# Nanobody variants against an ArsR/SmtB family regulator

The target is an ArsR/SmtB family metalloregulatory transcription factor from Actinomycetes: MDADSRCGRHVESPYVELAVEVFSMLADATRVRIVLALADGELAVNDLAERVGKSPAAVSQHLAKLRLARVVSTRQEGTRVFYRLMNEHARQLVADAIFQAEHQLGGTPAHHHGEASDADRTA

Starting nanobody: QVQLVESGGGLVQAGGSLRLSCAASGSISRAFRVGWYRQAPGKQRELVAAIYLGGSIKYADSVKGRFTLSRDNAKNTVYLQMNSLKPEDTAVYYCNVLLYKDYWGQGTQVTVSS

A model of the two together, with the target as the first chain:
Amino acid sequence: MDADSRCGRHVESPYVELAVEVFSMLADATRVRIVLALADGELAVNDLAERVGKSPAAVSQHLAKLRLARVVSTRQEGTRVFYRLMNEHARQLVADAIFQAEHQLGGTPAHHHGEASDADRTA
Amino acid sequence: QVQLVESGGGLVQAGGSLRLSCAASGSISRAFRVGWYRQAPGKQRELVAAIYLGGSIKYADSVKGRFTLSRDNAKNTVYLQMNSLKPEDTAVYYCNVLLYKDYWGQGTQVTVSS
Repeated sequence: MDADSRCGRHVESPYVELAVEVFSMLADATRVRIVLALADGELAVNDLAERVGKSPAAVSQHLAKLRLARVVSTRQEGTRVFYRLMNEHARQLVADAIFQAEHQLGGTPAHHHGEASDADRTA
Repeated sequence: QVQLVESGGGLVQAGGSLRLSCAASGSISRAFRVGWYRQAPGKQRELVAAIYLGGSIKYADSVKGRFTLSRDNAKNTVYLQMNSLKPEDTAVYYCNVLLYKDYWGQGTQVTVSS
């Protein structure tokens, strides 16, 4: 929205658009699951794909978007690329969203999440 | 991956206290949610208390003011102090940690006799 530029505000012009970009990157279930998976440290694409239940190709496309938005960064080791969260902010936004969603549902887990993450679930 | 071991359950008279502990095999300081759930026979598993990333804490209405959730990140341990216990608190208590998925302990029985 260009309303801020039309109002001539001198101190607020760039940060609203940056915030919208971050929200846009997190408004996708696979990208939220990637953020969850990277909370403990770095992972390669194949390990991420297994954890989020998607193909490595699909996860690579999501990671490219997250990297462009500076939500994740990379480290190369030989032929392997490892992804990590750039910082804590995306993680905290996801955590706050989970808290809000579970507050609306009464906080009762509806199912056994561990079963959904087993190796039987592939993209 | 992460293993959770509960301890501290047992039989106690109404009005008594118990302290549950949950030792994790790995770091829980980065978890999105850490806490305790319980399940009485024939009932659904319900949240008792949870700490969320950033420090927000939620308690079930039935335990507010009686139960206190805490954690020691250096020891990778979660505690539930249960005071003023009632027979209605009788259940299997499960430690829960949300990392990339939910991890659950095997559960510890708490029985409150009248």

The site is mostly helical. Target residues L36, A37, A39, V94, A95, I98 and F99 provide nonpolar surface, alongside charged D40, R51, E88, R91 and E102. All structures and binding outcomes here come from computation, and none has been measured.

Each chain is numbered sequentially, without an antibody numbering scheme. Mutations are always in the binder, and each variant is compared with the parent sequence, the best design up to that point.

## 1. I57→T + L99→R

I57 in CDR2 has no stable target contact, and L99 in CDR3 only grazes target L36 and D40. Following these mutations, the nanobody is predicted to bind more strongly, and both enter the parent sequence.

R99 forms a salt bridge with target D40, while T57 brushes target F99. Elsewhere, binder L47 gains a backbone hydrogen bond with target G107, and binder R30 loses its salt bridge to target E88. The new charge pair is a plausible cause, but this variant cannot separate the two mutations.

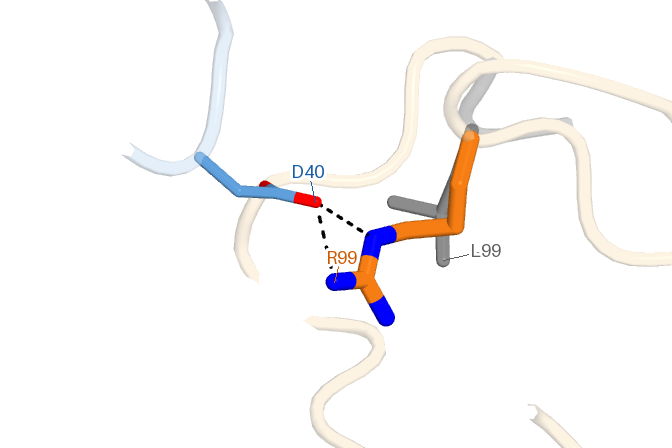
L99→R beside target D40, with the old side chain in gray, the new one in orange and the target in blue. Throughout, dashed lines are the polar contacts of just the one model drawn; only those that persist from model to model count as bonds in the text.

## 2. R33→K + L53→I

R33 in CDR1 makes a salt bridge with target E102. L53 in CDR2 rests against target R91 and A95, and its backbone hydrogen-bonds to target Q92. Predicted binding is greatly diminished by the pair, so the parent stays.

No reliable bound arrangement emerges. Lysine has less reach than arginine, and isoleucine branches nearer the backbone than leucine. Either could spoil the fit.

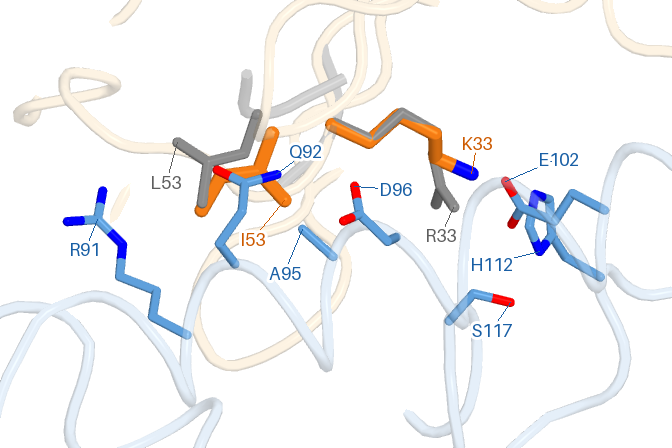
R33→K + L53→I laid onto the parent's pose, near target R91, Q92, A95 and E102.

## 3. F32→L

F32 in CDR1 sits among target L36, A39, R91, V94 and A95. For the leucine variant, the modelled interface binds far worse, and F32 is retained.

The binder cannot be placed with confidence. Leucine is still hydrophobic, so this patch probably needs the size and flat face of the ring.

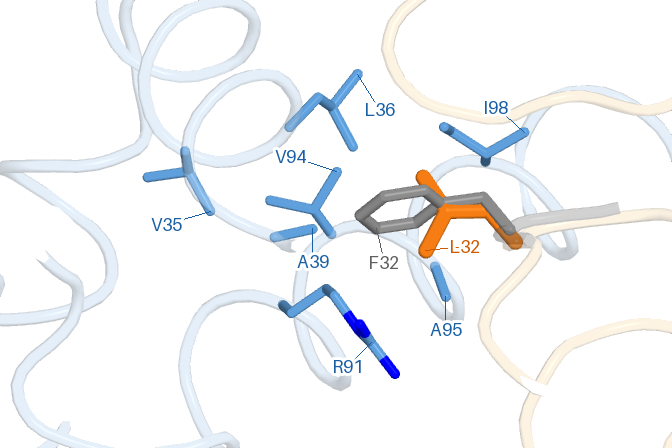
F32→L among target L36, A39, R91, V94 and A95.

## 4. R99→I

R99 in CDR3 pairs with target D40. With isoleucine in its place, the nanobody is expected to bind more weakly, and arginine stays.

The new contacts are uncertain, but isoleucine cannot form a salt bridge. This supports the idea that the charge pair contributes to the gain in variant 1.

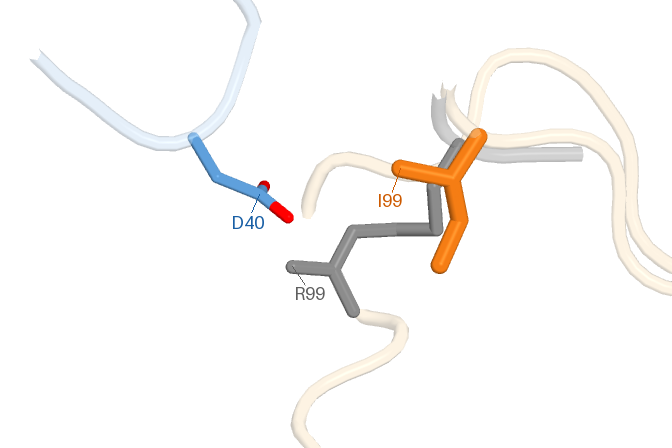
R99→I next to target D40.

## 5. V34→L

Here the mutation falls on V34, a CDR1 residue with no consistent target contact. Computed binding is essentially unaffected, and the parent keeps valine.

L34 does not engage the target either. The backbone hydrogen bond between binder L47 and target G107 disappears, which suggests that it adds little.

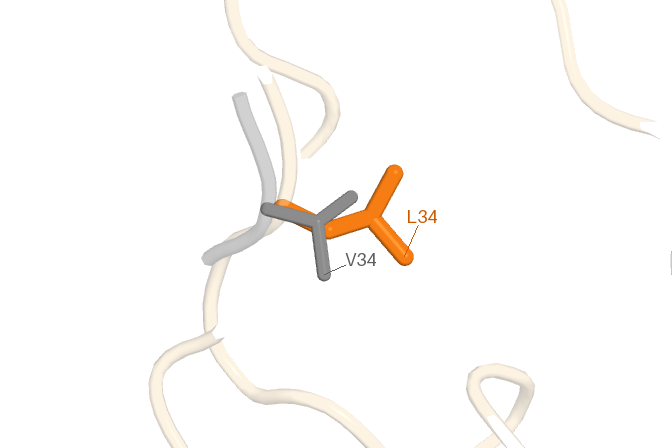
V34→L, with no target residue near enough to be drawn.

## 6. S56→T

S56 in CDR2 lies against target F99. For the threonine variant, the interface is predicted to bind worse, so serine remains.

The complex has no well-defined arrangement. Threonine keeps the hydroxyl but adds a methyl group, which may crowd the target's ring or disturb the loop.

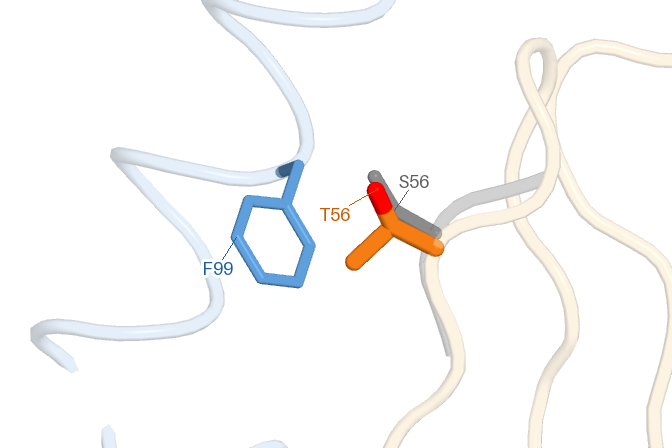
S56→T beside target F99.

## 7. K58→N

K58 in CDR2 hydrogen-bonds to the backbone of target E102 and leans on target H103. Following K58→N, the nanobody is predicted to bind far more strongly. N58 joins T57 and R99 in the parent sequence.

The binder shifts, N58 only skims target F99, E102 and H103, and binder L47 loses its hydrogen bond to target G107. These contacts do not explain the gain. Removing a long, charged side chain may let the rest of the interface settle better.

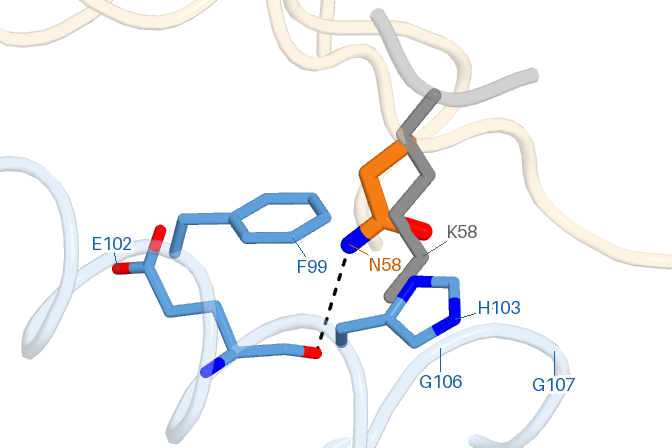
K58→N with target F99, E102, H103 and G107.

## 8. Y100→N

This variant alters Y100 in CDR3, which rests on target A37 and R51. Modelled binding is sharply diminished, and tyrosine is kept.

No dependable placement is found. Asparagine probably cannot replace the broad surface that an aromatic ring offers to alanine and arginine.

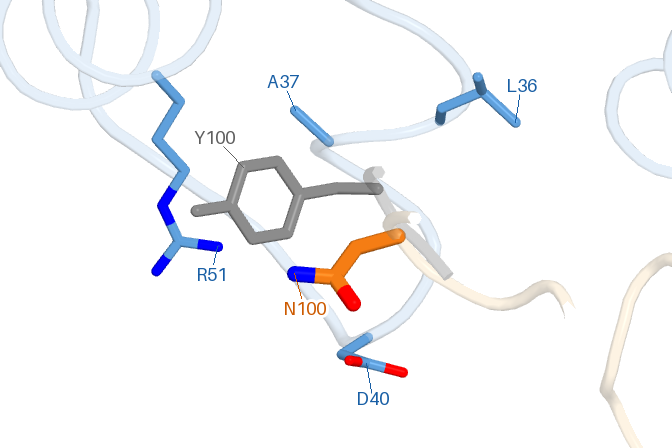
Y100→N near target L36, A37, D40 and R51.

## 9. G54→E

G54 in CDR2 makes only glancing contact with target Q92. For the glutamate variant, the computed interface binds far worse, and the parent is unchanged.

The bound geometry is unresolved. The loop may need glycine's flexibility or lack room for a side chain, and target D96 could also repel the added negative charge.

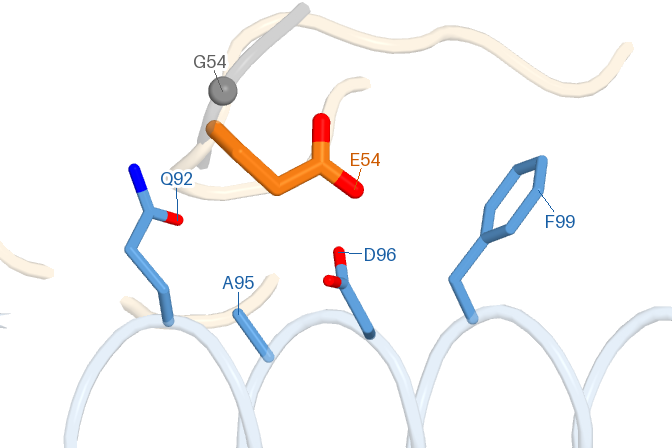
G54→E with target Q92, A95, D96 and F99.

## 10. A31→E + Y52→V

A31 in CDR1 has no lasting target contact, whereas Y52 in CDR2 lies against target I98 and F99 and hydrogen-bonds to target E102. After both mutations, the nanobody is expected to bind far more weakly, and neither is kept.

Its position on the target becomes uncertain. Losing tyrosine's ring and hydroxyl is a likely cause, though E31 may contribute.

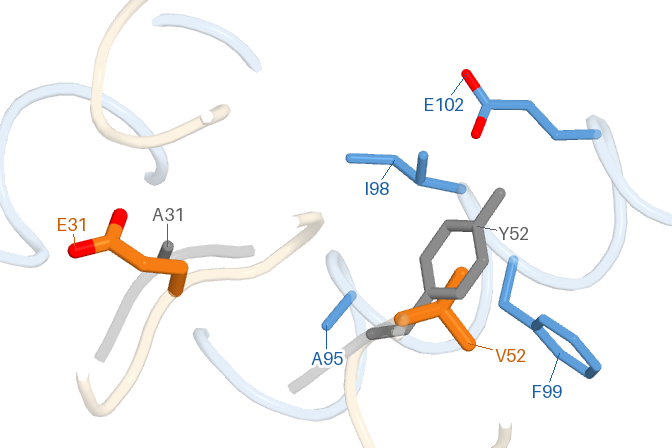
A31→E + Y52→V overlaid on the parent's pose, with target A95, I98, F99 and E102.

## 11. R30→G + L98→F

In the current parent, R30 in CDR1 again forms a salt bridge with target E88, and it lies against target R91 despite their like charges. L98 in CDR3 grazes target I98. Predicted binding is diminished by the two mutations, and both are dropped.

The binder moves, leaving G30 in faint contact with target D40, while binder F98 and Y100 meet target L36. The added packing may not repay the loss of the arginine, but neither mutation is isolated.

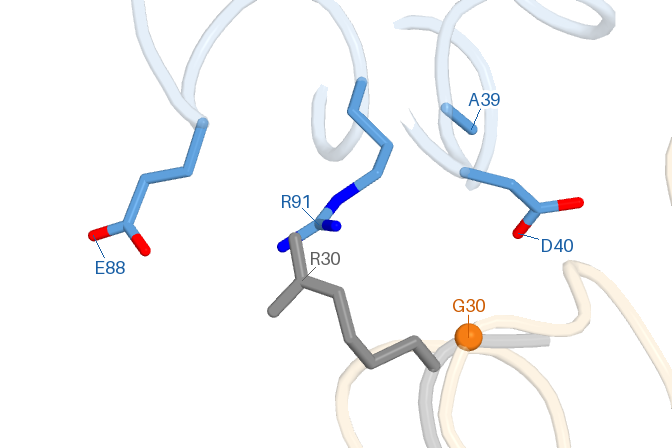
R30→G near target A39, D40, E88 and R91.

## 12. N58→Y

N58 in CDR2 lightly contacts target F99, E102 and H103. For the tyrosine variant, the modelled interface binds worse, and asparagine stays.

Y58 presses against target H103 and H111 and hydrogen-bonds to the latter. However, the binder shifts and its R33 loses packing against target E102. A bulky residue here seems to gain local contacts at the expense of the overall fit.

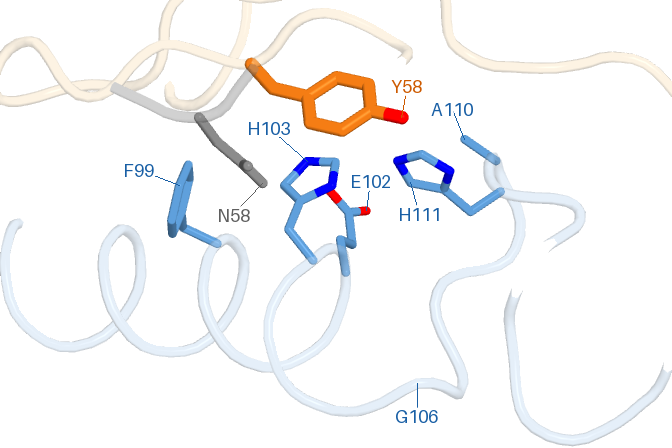
N58→Y with target F99, E102, H103 and H111.

## 13. L53→R

L53 in CDR2 now sits against target R91, Q92 and A95, with its backbone hydrogen-bonded to Q92. Following L53→R, the nanobody is predicted to bind more weakly, so leucine is retained.

In a shifted pose, R53 keeps most of these contacts and adds a salt bridge to target E88. It also brings positive charge close to target R91, and that repulsion may outweigh the new pairing.

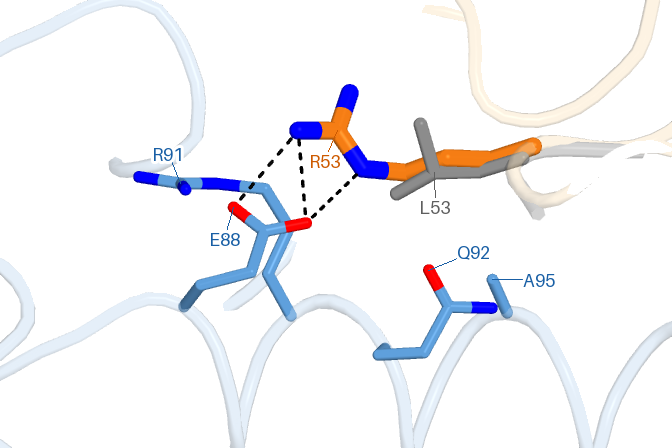
L53→R among target E88, R91, Q92 and A95.

## 14. R30→G + N58→R

These mutations replace R30 in CDR1, which contacts target E88 and R91, and N58 in CDR2, which skims target F99, E102 and H103. Computed binding is reduced, and the parent stands.

The binder repositions, with G30 just reaching target R91 and R58 packed against target F99, E102 and H103. The lost salt bridge, the added bulk or both could be responsible.

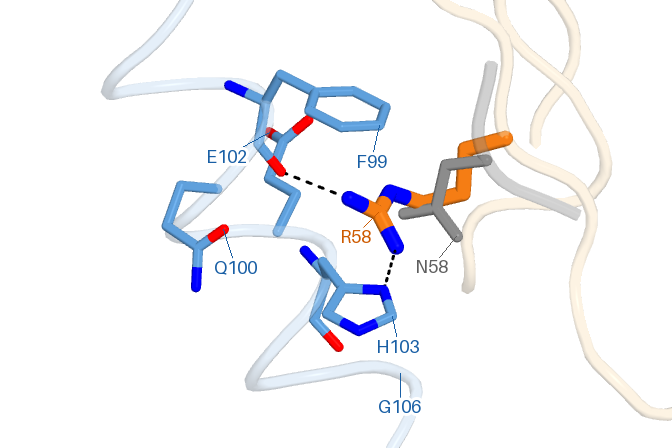
N58→R in the double variant, near target F99, Q100, E102 and H103.

## 15. N58→R

Here only N58 changes, at its light contact with target F99, E102 and H103. For this variant, the interface is expected to bind worse, and N58 remains.

R58 again packs against all three as the binder shifts. This mutation is enough to cause a loss, so variant 14 does not establish a cost for R30→G. Lysine, tyrosine and arginine all fare worse than asparagine, suggesting that large side chains here hinder the binder's seating.

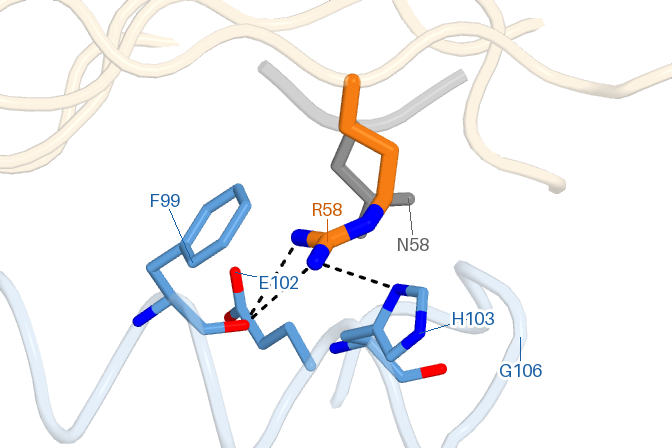
N58→R alone, with target F99, E102, H103 and G106.

## 16. Y52→L + G54→R

In CDR2, Y52 rests on target I98 and F99 and hydrogen-bonds to target E102, while G54 brushes target Q92. Following these mutations, the nanobody is predicted to bind far more weakly, and neither enters the parent sequence.

No trustworthy arrangement of the complex is found. Leucine lacks tyrosine's ring and hydroxyl, and arginine may crowd the loop at position 54, as glutamate may in variant 9. Either mutation or both could account for the loss.

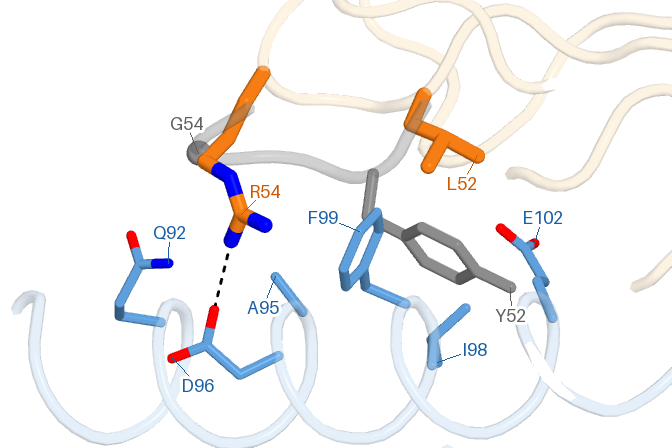
Y52→L + G54→R with target Q92, D96, I98, F99 and E102.

## Final design and what the target favors

The best design carries I57→T + K58→N + L99→R: QVQLVESGGGLVQAGGSLRLSCAASGSISRAFRVGWYRQAPGKQRELVAAIYLGGSTNYADSVKGRFTLSRDNAKNTVYLQMNSLKPEDTAVYYCNVLRYKDYWGQGTQVTVSS

It is predicted to bind far better than the starting nanobody, although confidence in its modelled interface is only moderate.

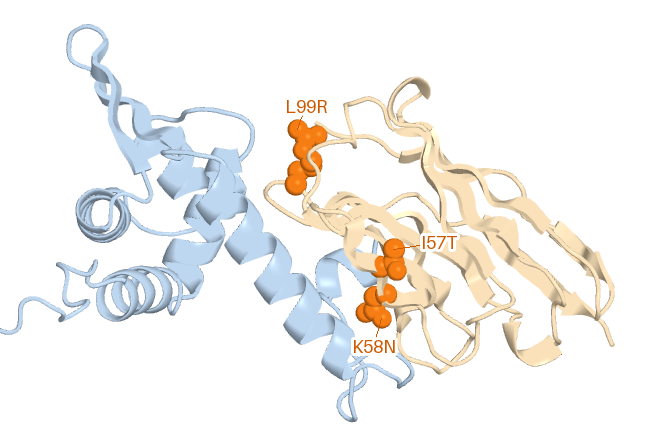
The final complex, with the target in pale blue, the binder in pale orange and side chains that differ from the start as orange spheres.

The predictions favor aromatic rings on the target's nonpolar surface. Binder F32 fits among target L36, A39, V94 and A95, and binder Y100 covers target A37 and R51. Binder Y52, on target I98 and F99, probably belongs with them, though it is only ever mutated alongside another residue.

They also favor arginines facing the target's acidic residues. The clearest case is binder R99 with target D40. Support for binder R33 with target E102 is less direct, and for binder R30 with target E88 weaker still.

In CDR2, the predictions prefer leucine at 53, glycine at 54, serine at 56 and a compact asparagine at 58. They argue against shrinking the aromatic residues, enlarging positions 54, 56 or 58, or adding positive charge beside target R91, even when the new side chain makes extra contacts.